How does an antibody grip a surface where greasy aromatic rings lie beside charged side chains and exposed loop backbone? Covering a ring is usually rewarded, but covering a polar group costs energy unless a partner replaces the water it loses. The target here, a DUF1905 domain-containing protein from Propionibacteriales, poses both problems at once.

Target sequence: MEDFSFTAELWQWEAQTTSSWFFVSLPADLADDLRMEAGPPRGFGSIRVEVVIGSSVWKTSVFPSDGTFVLPVKKPVRVKEGIDPGDTVEVSVRPIDD

Starting antibody Fv: VH: QVQLVQSGAEVKKPGASVKVSCKASGYYDPVDLMGWFRQAPGQGLEWIGDIDPEEGETNYNEIFKGKATMTADTSTNTAYMELSSLRSEDTAVYYCSRINVLVGAGYWGQGTLVTVSS VL: DIQMTQRPDSLSASVGDRVTMSCKSSQSLYDSRFKRDSLTWYQQKPGQPPKLLIYWASKRFSGVPDRFSGSGSGTDFTFTISSLQPEDIATYYCQNSLNGYITFGQGTKVEIK

Here is the predicted structure of the unmutated complex.
Amino acid sequence: MEDFSFTAELWQWEAQTTSSWFFVSLPADLADDLRMEAGPPRGFGSIRVEVVIGSSVWKTSVFPSDGTFVLPVKKPVRVKEGIDPGDTVEVSVRPIDD
Amino acid sequence: QVQLVQSGAEVKKPGASVKVSCKASGYYDPVDLMGWFRQAPGQGLEWIGDIDPEEGETNYNEIFKGKATMTADTSTNTAYMELSSLRSEDTAVYYCSRINVLVGAGYWGQGTLVTVSS
Amino acid sequence: DIQMTQRPDSLSASVGDRVTMSCKSSQSLYDSRFKRDSLTWYQQKPGQPPKLLIYWASKRFSGVPDRFSGSGSGTDFTFTISSLQPEDIATYYCQNSLNGYITFGQGTKVEIK
């Protein structure tokens, strides 16, 4: 499976008031490439990926949103990498079939 | 494929506590929470709260704050919900559900009947 | 809290009928970031847990028959069963999850005449 690298802004989900959720959005052209490399989508249209941000490597899912995908970035990664909403983040994703 | 298996029915006296368990199978996504819901006999669904099983962060419906306590044990893939100071109006079926925060509650446990009577 | 009101409370219909019910929220459920409405429809048969049928107002969940559909936006939503079957006897709930504080409508009970 091919690695897809990009930079994206970390953003906070504005509608959520009970908890805080943070995402990066994949560029639309990479979203098309990711769909071509990935197998059949999971139950809600998600794709399983391995992600690299700085020294953090983990497996997660990206979720369809507005013609592309969003990648959730949970607190342990945000704390370890020292990233906050508004920061530009270098991201690498690789589709996996687990 | 997610399956949720809850602990069995309970009969309690007023003033007691009950702890319901919910064991999950299968993988889960980072946007999945374990939610807890109740349904009194003949009534609609009511959200109690949810917990992020990996991080432990909890959110409660205001009316259940101080009444319900949710915990999770990642080593056994099991979530728990404890109700304290039970009253007869707490008689209900209690459900756990895997909630995808972007979508909704796609997977539900079988329910646990809690009966509170003298 | 976002209040959810369903209409009607109950209905009776014959097998093969088109059945519709409404769900109205006290405020818009539209999420401008994800560009969809945070509205979900569930089916609950007696003695069973709820089953997710429709999410984002109109998207059918995996394995859900295509006779079930949802439409609407903002504050006004409709759920439709295009041809009622005997196994569709259930109570149907709409659910809001826009801000993470989950609320349900009171339910619409569907019976066969």

All structures and effects on binding are computed, and none has been tested experimentally. Numbering runs sequentially along each chain. Antibody residues are marked heavy or light, and unmarked residues belong to the target. Each candidate is built from the best design so far and compared with it.

## Candidate 1

Problem: What happens to binding with heavy p.Asp52Tyr / light p.Asn99Ser / light p.Gly100Ile?

Solution: It is predicted to weaken. Neutral tyrosine in CDR-H2 cannot keep the aspartate's salt bridge to Lys74. In CDR-L3, serine loses the backbone hydrogen bonds to Thr17 and Thr18, while isoleucine trades glycine's bond to Gln16 for contact with Thr18. Any of these polar losses could be responsible.

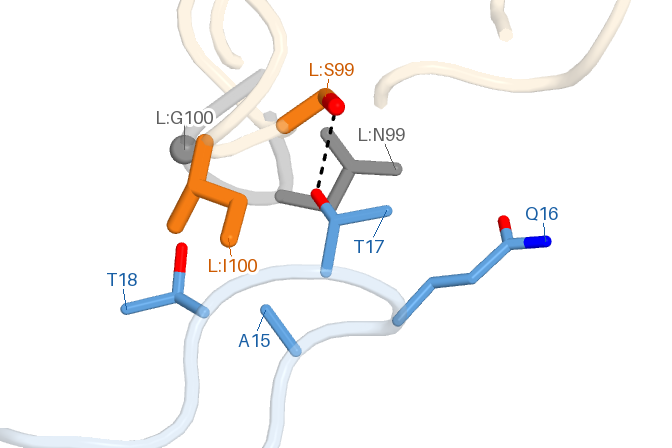
Light p.Asn99Ser / p.Gly100Ile near target Gln16, Thr17 and Thr18, with old side chains gray, new ones orange and target residues blue. Dashes in these pictures mark polar contacts in a single prediction; the text goes by what most predictions agree on, which may be fewer bonds.

## Candidate 2

Problem: How does the light p.Arg33Asp variant compare?

Solution: Its predicted binding is about the same. Arginine in CDR-L1 rests against Trp11, whereas aspartate meets Trp13 and Glu14 and hydrogen-bonds to the backbone of Glu14 and Ala15. Light Leu98 loses its backbone bond to Gln16, so gains and losses may cancel. The starting design stays.

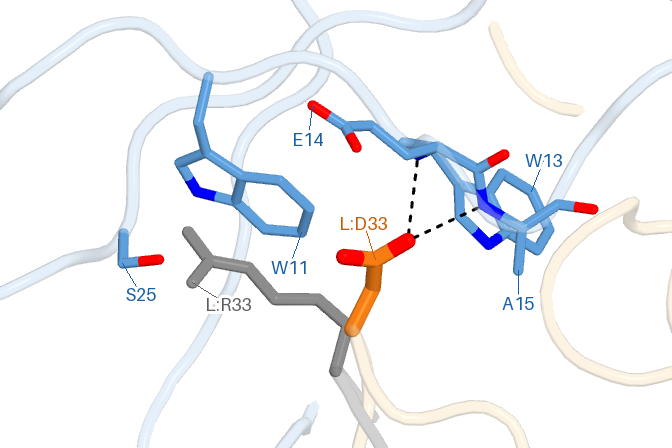
Light p.Arg33Asp beside target Trp11, Trp13, Glu14 and Ala15.

## Candidate 3

Problem: Does heavy p.Asp52Lys / p.Glu55Asp / p.Leu102Phe loosen the hold?

Solution: Yes, the modelled hold is reduced. Lysine gives up the Lys74 salt bridge and bonds to the Ser20 backbone instead, and the shorter heavy Asp55 loses its hydrogen bond to the Lys75 backbone. Phenylalanine in CDR-H3 adds Phe23 to leucine's partners, Trp13 and Phe63, but light Phe34 loses that same ring.

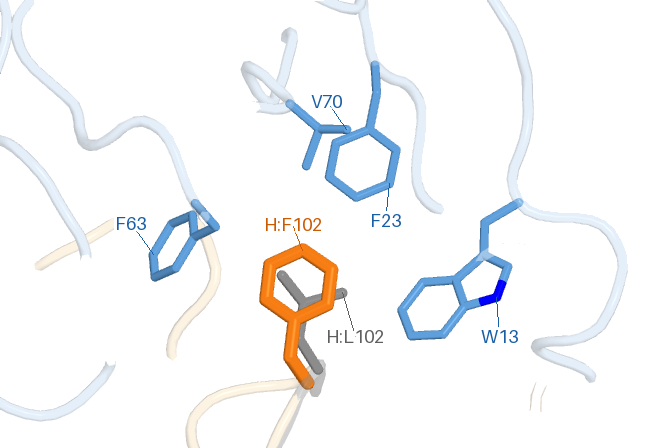
Heavy p.Leu102Phe among target Trp13, Phe23 and Phe63.

## Candidate 4

Problem: What if we go with light p.Tyr55Asn / p.Phe61Leu / p.Asn99Gly?

Solution: Computed binding gets weaker. Two aromatic partners of Phe44 are replaced: leucine in CDR-L2 still reaches it, but asparagine in the framework does not. Glycine retains only the backbone-to-backbone bond with Thr17. Poorer cover for Phe44 and a looser CDR-L3 are both plausible causes.

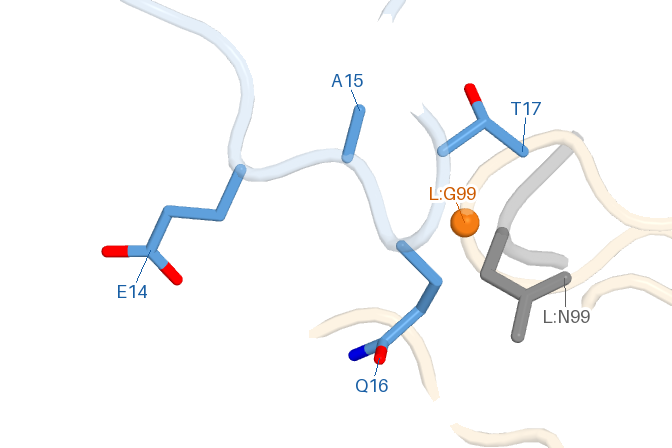
Light p.Asn99Gly beside target Gln16 and Thr17.

## Candidate 5

Problem: Describe how heavy p.Glu57Arg changes binding.

Solution: The prediction is essentially unchanged. Glutamate in CDR-H2 only grazes Ser19 and Ser20, while the longer arginine lies against Ser19 and hydrogen-bonds to the Ser20 backbone. A bond at the rim may be worth little more than the water it displaces. The substitution is not kept.

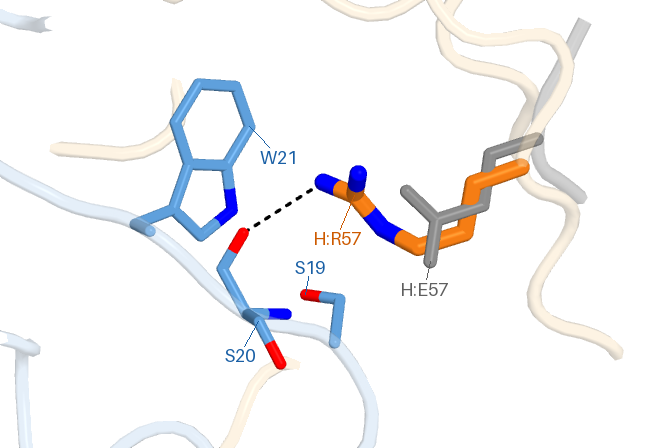
Heavy p.Glu57Arg near target Ser19 and Ser20.

## Candidate 6

Problem: Does heavy p.Pro30Asp reduce the antibody's grip?

Solution: No, the predicted grip becomes firmer. Proline in CDR-H1 touches Thr60, Pro72 and Lys74, but its ring cannot hydrogen-bond. Aspartate keeps the Pro72 and Lys74 contacts, including the backbone bond to Lys74, and adds hydrogen bonds to Trp58 and Thr60. A carboxylate suits their indole NH and hydroxyl, which probably explains the gain even as heavy Glu55 lets go of Lys74 and Lys75. Light Arg33 also gains a salt bridge to Glu14. Heavy Asp30 is carried forward.

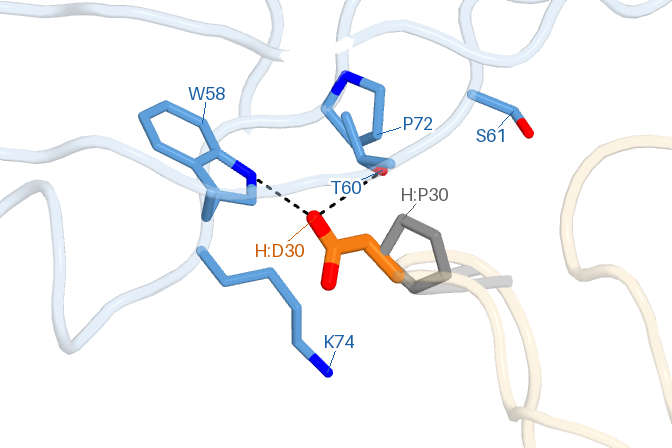
Heavy p.Pro30Asp among target Trp58, Thr60, Pro72 and Lys74.

## Candidate 7

Problem: What does heavy p.Val103Asn / light p.Phe61Trp / light p.Gly100Glu do to binding?

Solution: It lowers the predicted affinity. Asparagine and tryptophan both preserve contact with Phe44. Glutamate exchanges glycine's bond to Gln16 for bonds to Thr18 and Ser19, while light Leu98 also releases Gln16 and heavy Asn59 leaves Thr18. The new bonds may come at the expense of the loop's fit.

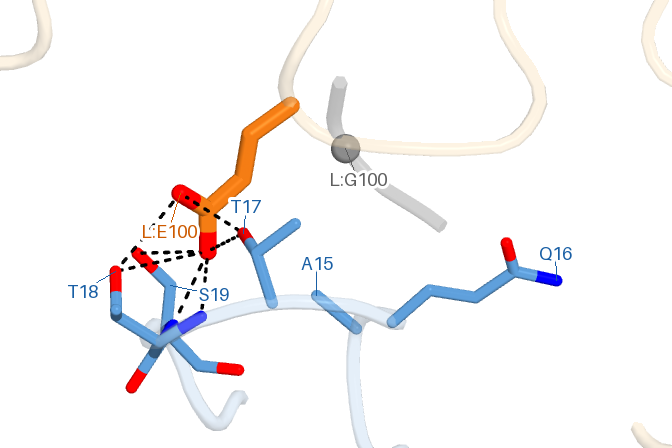
Light p.Gly100Glu beside target Gln16, Thr18 and Ser19.

## Candidate 8

Problem: With heavy Asp30 in place, how does light p.Arg33Asp compare?

Solution: It is expected to bind about as well as the best design so far. Aspartate keeps Trp11, adds Trp13 and bonds to the Glu14 and Ala15 backbone. It forfeits arginine's salt bridge to Glu14, and light Leu98 loses Gln16. The exchange looks even, and arginine stays.

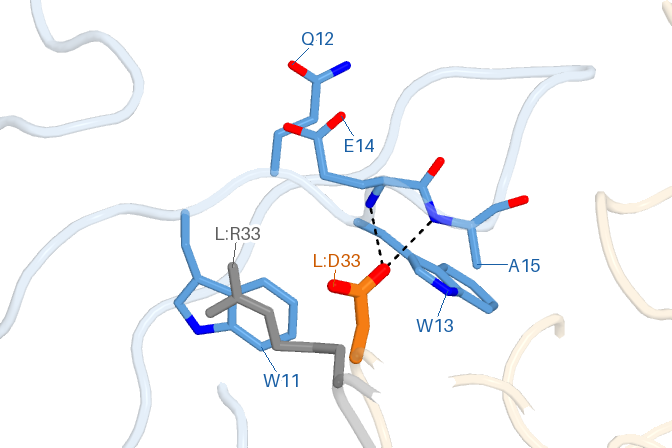
Light p.Arg33Asp with target Trp11, Trp13, Glu14 and Ala15.

## Candidate 9

Problem: Is the hold reduced by heavy p.Leu102Phe / heavy p.Val103Ile / light p.Lys35Phe?

Solution: Yes, according to the prediction. Heavy Phe102 touches Phe23 and Phe63 but misses Trp13, which leucine reaches. Isoleucine stays on Phe44, although heavy Asn100 and light Leu52 leave it. In CDR-L1, a nonpolar ring now faces Asp66 where lysine makes a salt bridge, a likely cost.

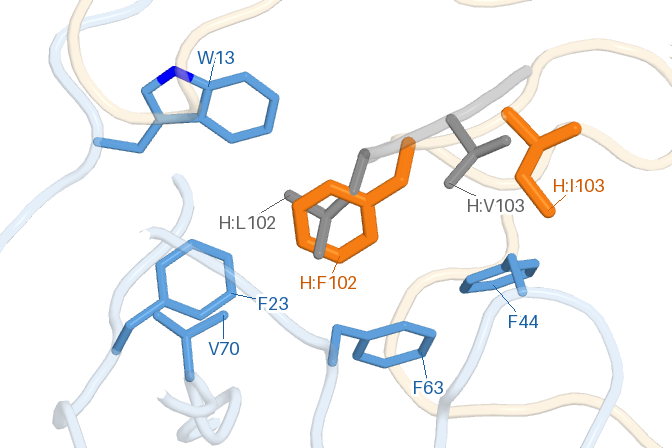
Heavy p.Leu102Phe / p.Val103Ile near target Trp13, Phe23, Phe44 and Phe63.

## Candidate 10

Problem: What happens with heavy p.Val101Pro / light p.Arg33Tyr / light p.Ser97Ala?

Solution: Modelled binding weakens. Valine in CDR-H3 spans Trp13 and Trp21, but proline reaches only Trp21. Tyrosine spreads over Trp11, Trp13, Glu14 and Ala15, with neither arginine's salt bridge nor a hydrogen bond to replace it. Alanine, like serine, merely brushes Gln16, so the other two substitutions are likelier causes.

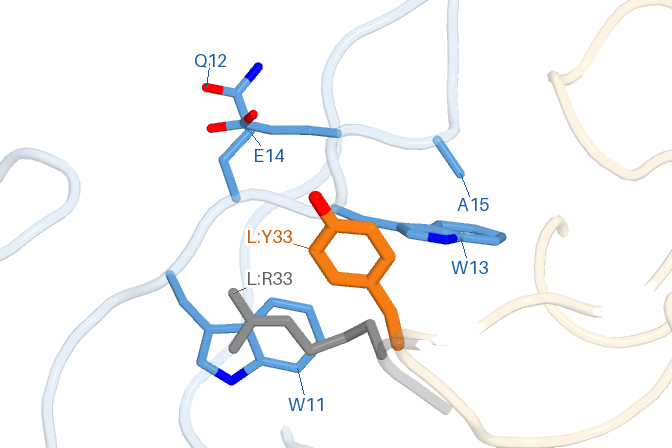
Light p.Arg33Tyr against target Trp11, Trp13, Glu14 and Ala15.

## Candidate 11

Problem: How well does the heavy p.Val103Ser variant bind?

Solution: About as well as before, by prediction. Serine touches Phe44 as valine does, which suggests that this CDR-H3 position need not be hydrophobic. The light Arg33 salt bridge to Glu14 disappears at no evident cost. Valine remains in the best design so far.

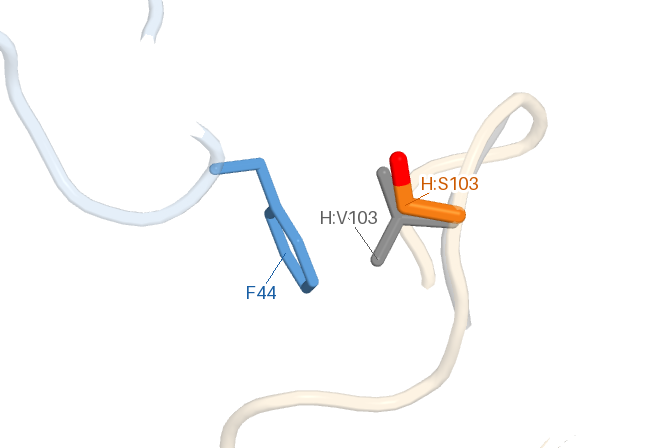
Heavy p.Val103Ser beside target Phe44.

## Candidate 12

Problem: Does heavy p.Asp52Ala / heavy p.Leu102Arg / light p.Arg33Asn weaken the hold?

Solution: Yes, the computed hold is far weaker. Alanine abandons Lys74, although heavy Asp30 picks up a salt bridge to it. Arginine bonds to the Pro64 backbone but loses Phe63 and brings a charge against Trp13 and Phe23, probably an expensive place to shed water. Asparagine swaps the Glu14 salt bridge for a bond to that residue's backbone. The individual costs cannot be separated.

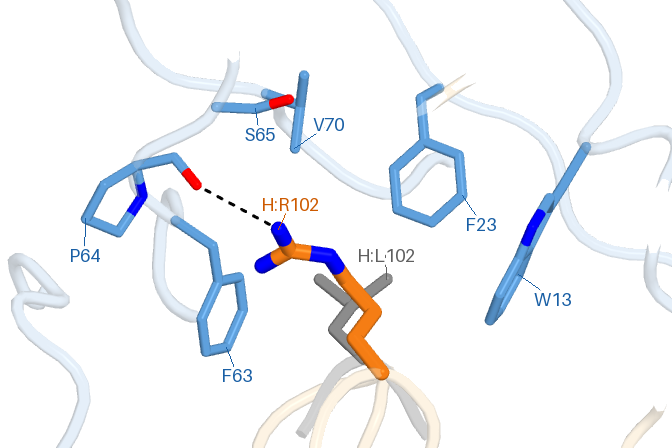
Heavy p.Leu102Arg among target Trp13, Phe23, Phe63 and Pro64.

## Candidate 13

Problem: What follows from heavy p.Val31Glu / light p.Phe34Ile / light p.Arg36Ile?

Solution: Predicted binding falls sharply. Glutamate in CDR-H1 gives up valine's contacts with Phe23 and Phe63 and takes over Trp58 and Thr60 from heavy Asp30. Light Phe34 nestles among Trp11, Trp13, Phe23, Ser65 and Val70, of which isoleucine reaches only Trp13. Light Ile36 loses a marginal touch on Trp13. Uncovering the aromatic patch from both chains probably does most of the harm.

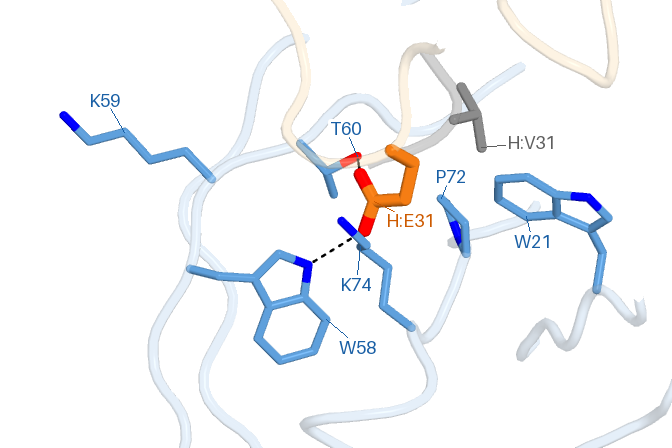
Heavy p.Val31Glu near target Trp21, Trp58, Thr60, Pro72 and Lys74, with the old binder laid onto the new pose.

## Candidate 14

Problem: Describe how the light p.Leu98Ile variant binds.

Solution: Its modelled affinity is roughly unchanged. This CDR-L3 residue bonds to Gln16 through its backbone, which isoleucine supplies as well as leucine does. The light Arg33 salt bridge again vanishes with no apparent penalty. Leucine is retained.

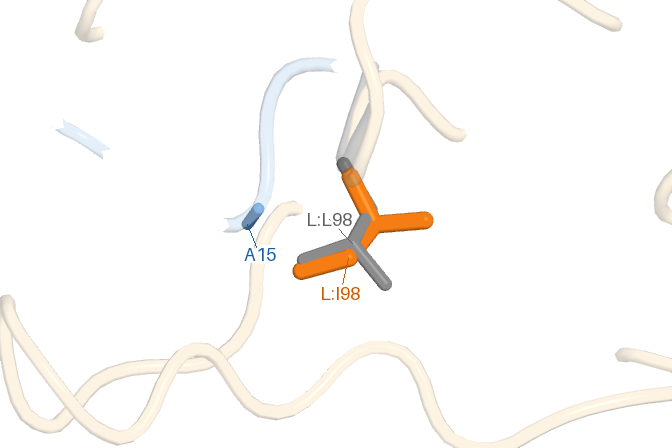
Light p.Leu98Ile near target Ala15.

## Candidate 15

Problem: Does the grip suffer with heavy p.Val31Gly / light p.Asp31Glu / light p.Phe61Trp?

Solution: Yes, it is predicted to loosen. Glycine loses valine's contacts with Trp21, Phe23, Phe63 and Pro72. Its neighbours shift too, with heavy Asp29 releasing Ser61 and heavy Asp30 releasing Trp58 and Thr60. Glutamate keeps the hydrogen bond to Trp13, and tryptophan stays against Gly43 and Phe44. The pattern suggests that valine both fills a hydrophobic space and steadies CDR-H1.

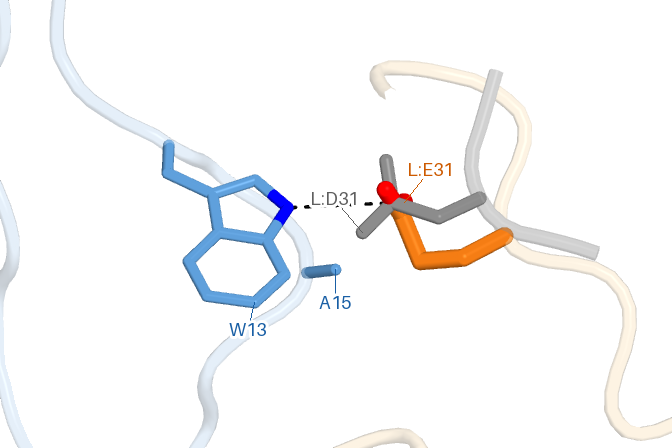
Light p.Asp31Glu beside target Trp13 and Ala15.

## Candidate 16

Problem: What happens to binding with heavy p.Tyr27Arg / heavy p.Val103Ser / light p.Arg33Asp?

Solution: It is predicted to improve. Neither tyrosine nor arginine at heavy position 27, in CDR-H1, makes lasting contact with the target, and serine keeps valine's contact with Phe44. Aspartate replaces the Glu14 salt bridge with bonds to the Glu14 and Ala15 backbone and adds Trp13. The serine and aspartate each make little difference alone, and the contacts do not explain why this combination helps. All three are carried forward.

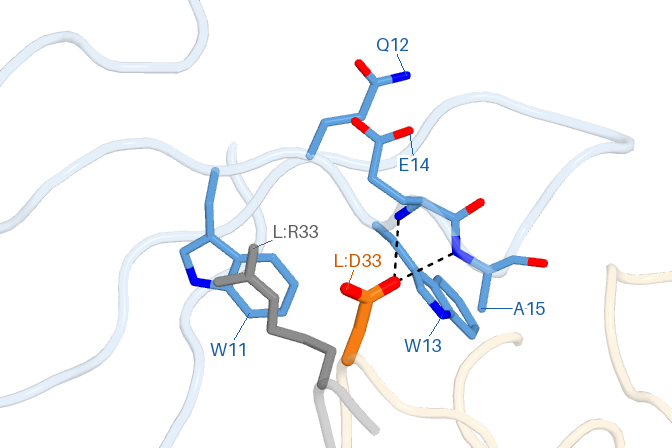
Light p.Arg33Asp alongside target Trp11, Trp13, Glu14 and Ala15.

## Candidate 17

Problem: How does the heavy p.Asp52Glu / heavy p.Val101Ile / light p.Arg36Lys variant compare?

Solution: It is expected to bind more weakly. Glutamate preserves the Lys74 salt bridge, and isoleucine still touches Trp13 and Trp21. The visible loss is the hydrogen bond that light Arg36 now makes to the Pro64 backbone, which lysine does not reproduce. The extra carbon in each heavy substitution might also strain the fit.

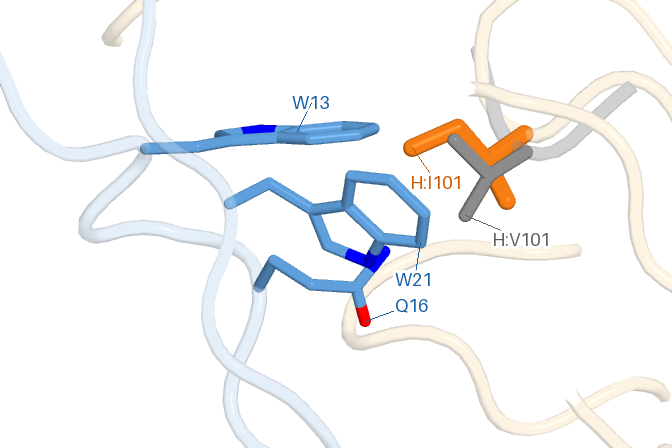
Heavy p.Val101Ile near target Trp13 and Trp21.

## Candidate 18

Problem: Does light p.Asp33Arg reduce the hold?

Solution: Yes, the modelled hold weakens. Arginine touches Trp11 and Trp13 but loses the bonds to the Glu14 and Ala15 backbone, and it forms no salt bridge. Light Asn99 also loses its backbone-to-backbone bonds with Thr17 and Thr18. This lone substitution shows that aspartate contributes in this background, perhaps by steadying the target loop, although it makes little difference in earlier ones.

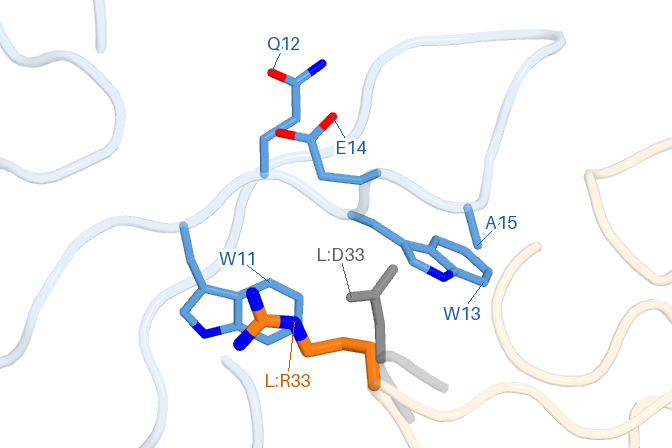
Light p.Asp33Arg beside target Trp11, Trp13, Glu14 and Ala15.

## What this target wants

The best design overall is candidate 16, carrying heavy p.Tyr27Arg / heavy p.Pro30Asp / heavy p.Val103Ser / light p.Arg33Asp. It is predicted to bind far better than the start, with a confidently modelled interface.

Final sequence: VH: QVQLVQSGAEVKKPGASVKVSCKASGRYDDVDLMGWFRQAPGQGLEWIGDIDPEEGETNYNEIFKGKATMTADTSTNTAYMELSSLRSEDTAVYYCSRINVLSGAGYWGQGTLVTVSS VL: DIQMTQRPDSLSASVGDRVTMSCKSSQSLYDSDFKRDSLTWYQQKPGQPPKLLIYWASKRFSGVPDRFSGSGSGTDFTFTISSLQPEDIATYYCQNSLNGYITFGQGTKVEIK

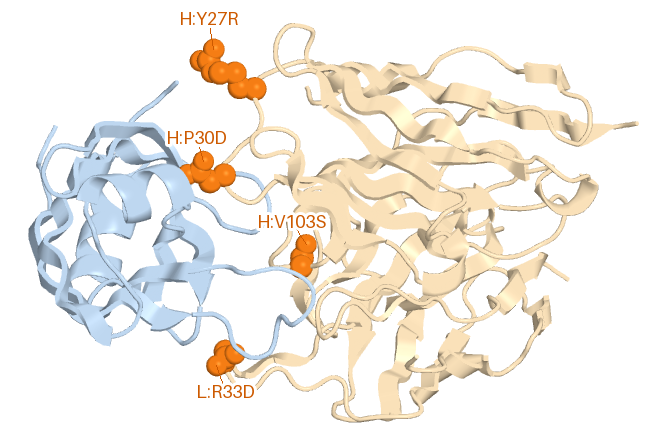
The final complex, with the target pale blue, the binder pale orange and side chains that differ from the start as orange spheres.

The predictions favor nonpolar cover for the patch formed by Trp11, Trp13, Trp21, Phe23 and Phe63: an aromatic ring at light Phe34, and compact aliphatic side chains at heavy Val31, Val101 and Leu102. Phe44 is flanked by light Tyr55 and Phe61, while heavy position 103 tolerates a small polar residue.

Around that core, they favor short acidic side chains facing hydrogen-bond donors. The best supported are heavy Asp30, against Trp58 and Thr60, and, in the final background, light Asp33, against the Glu14 and Ala15 backbone. They also favor keeping heavy Asp52 for Lys74, light Lys35 for Asp66, light Arg36 for Pro64, and light Asn99 and Gly100 along the loop from Gln16 to Thr18. Support for these and for most of the core is less direct, because those residues change only in combinations.

The predictions argue against putting charge into the aromatic patch, shrinking the side chains that cover it, or assuming that a larger residue or an extra bond at the rim will tighten binding.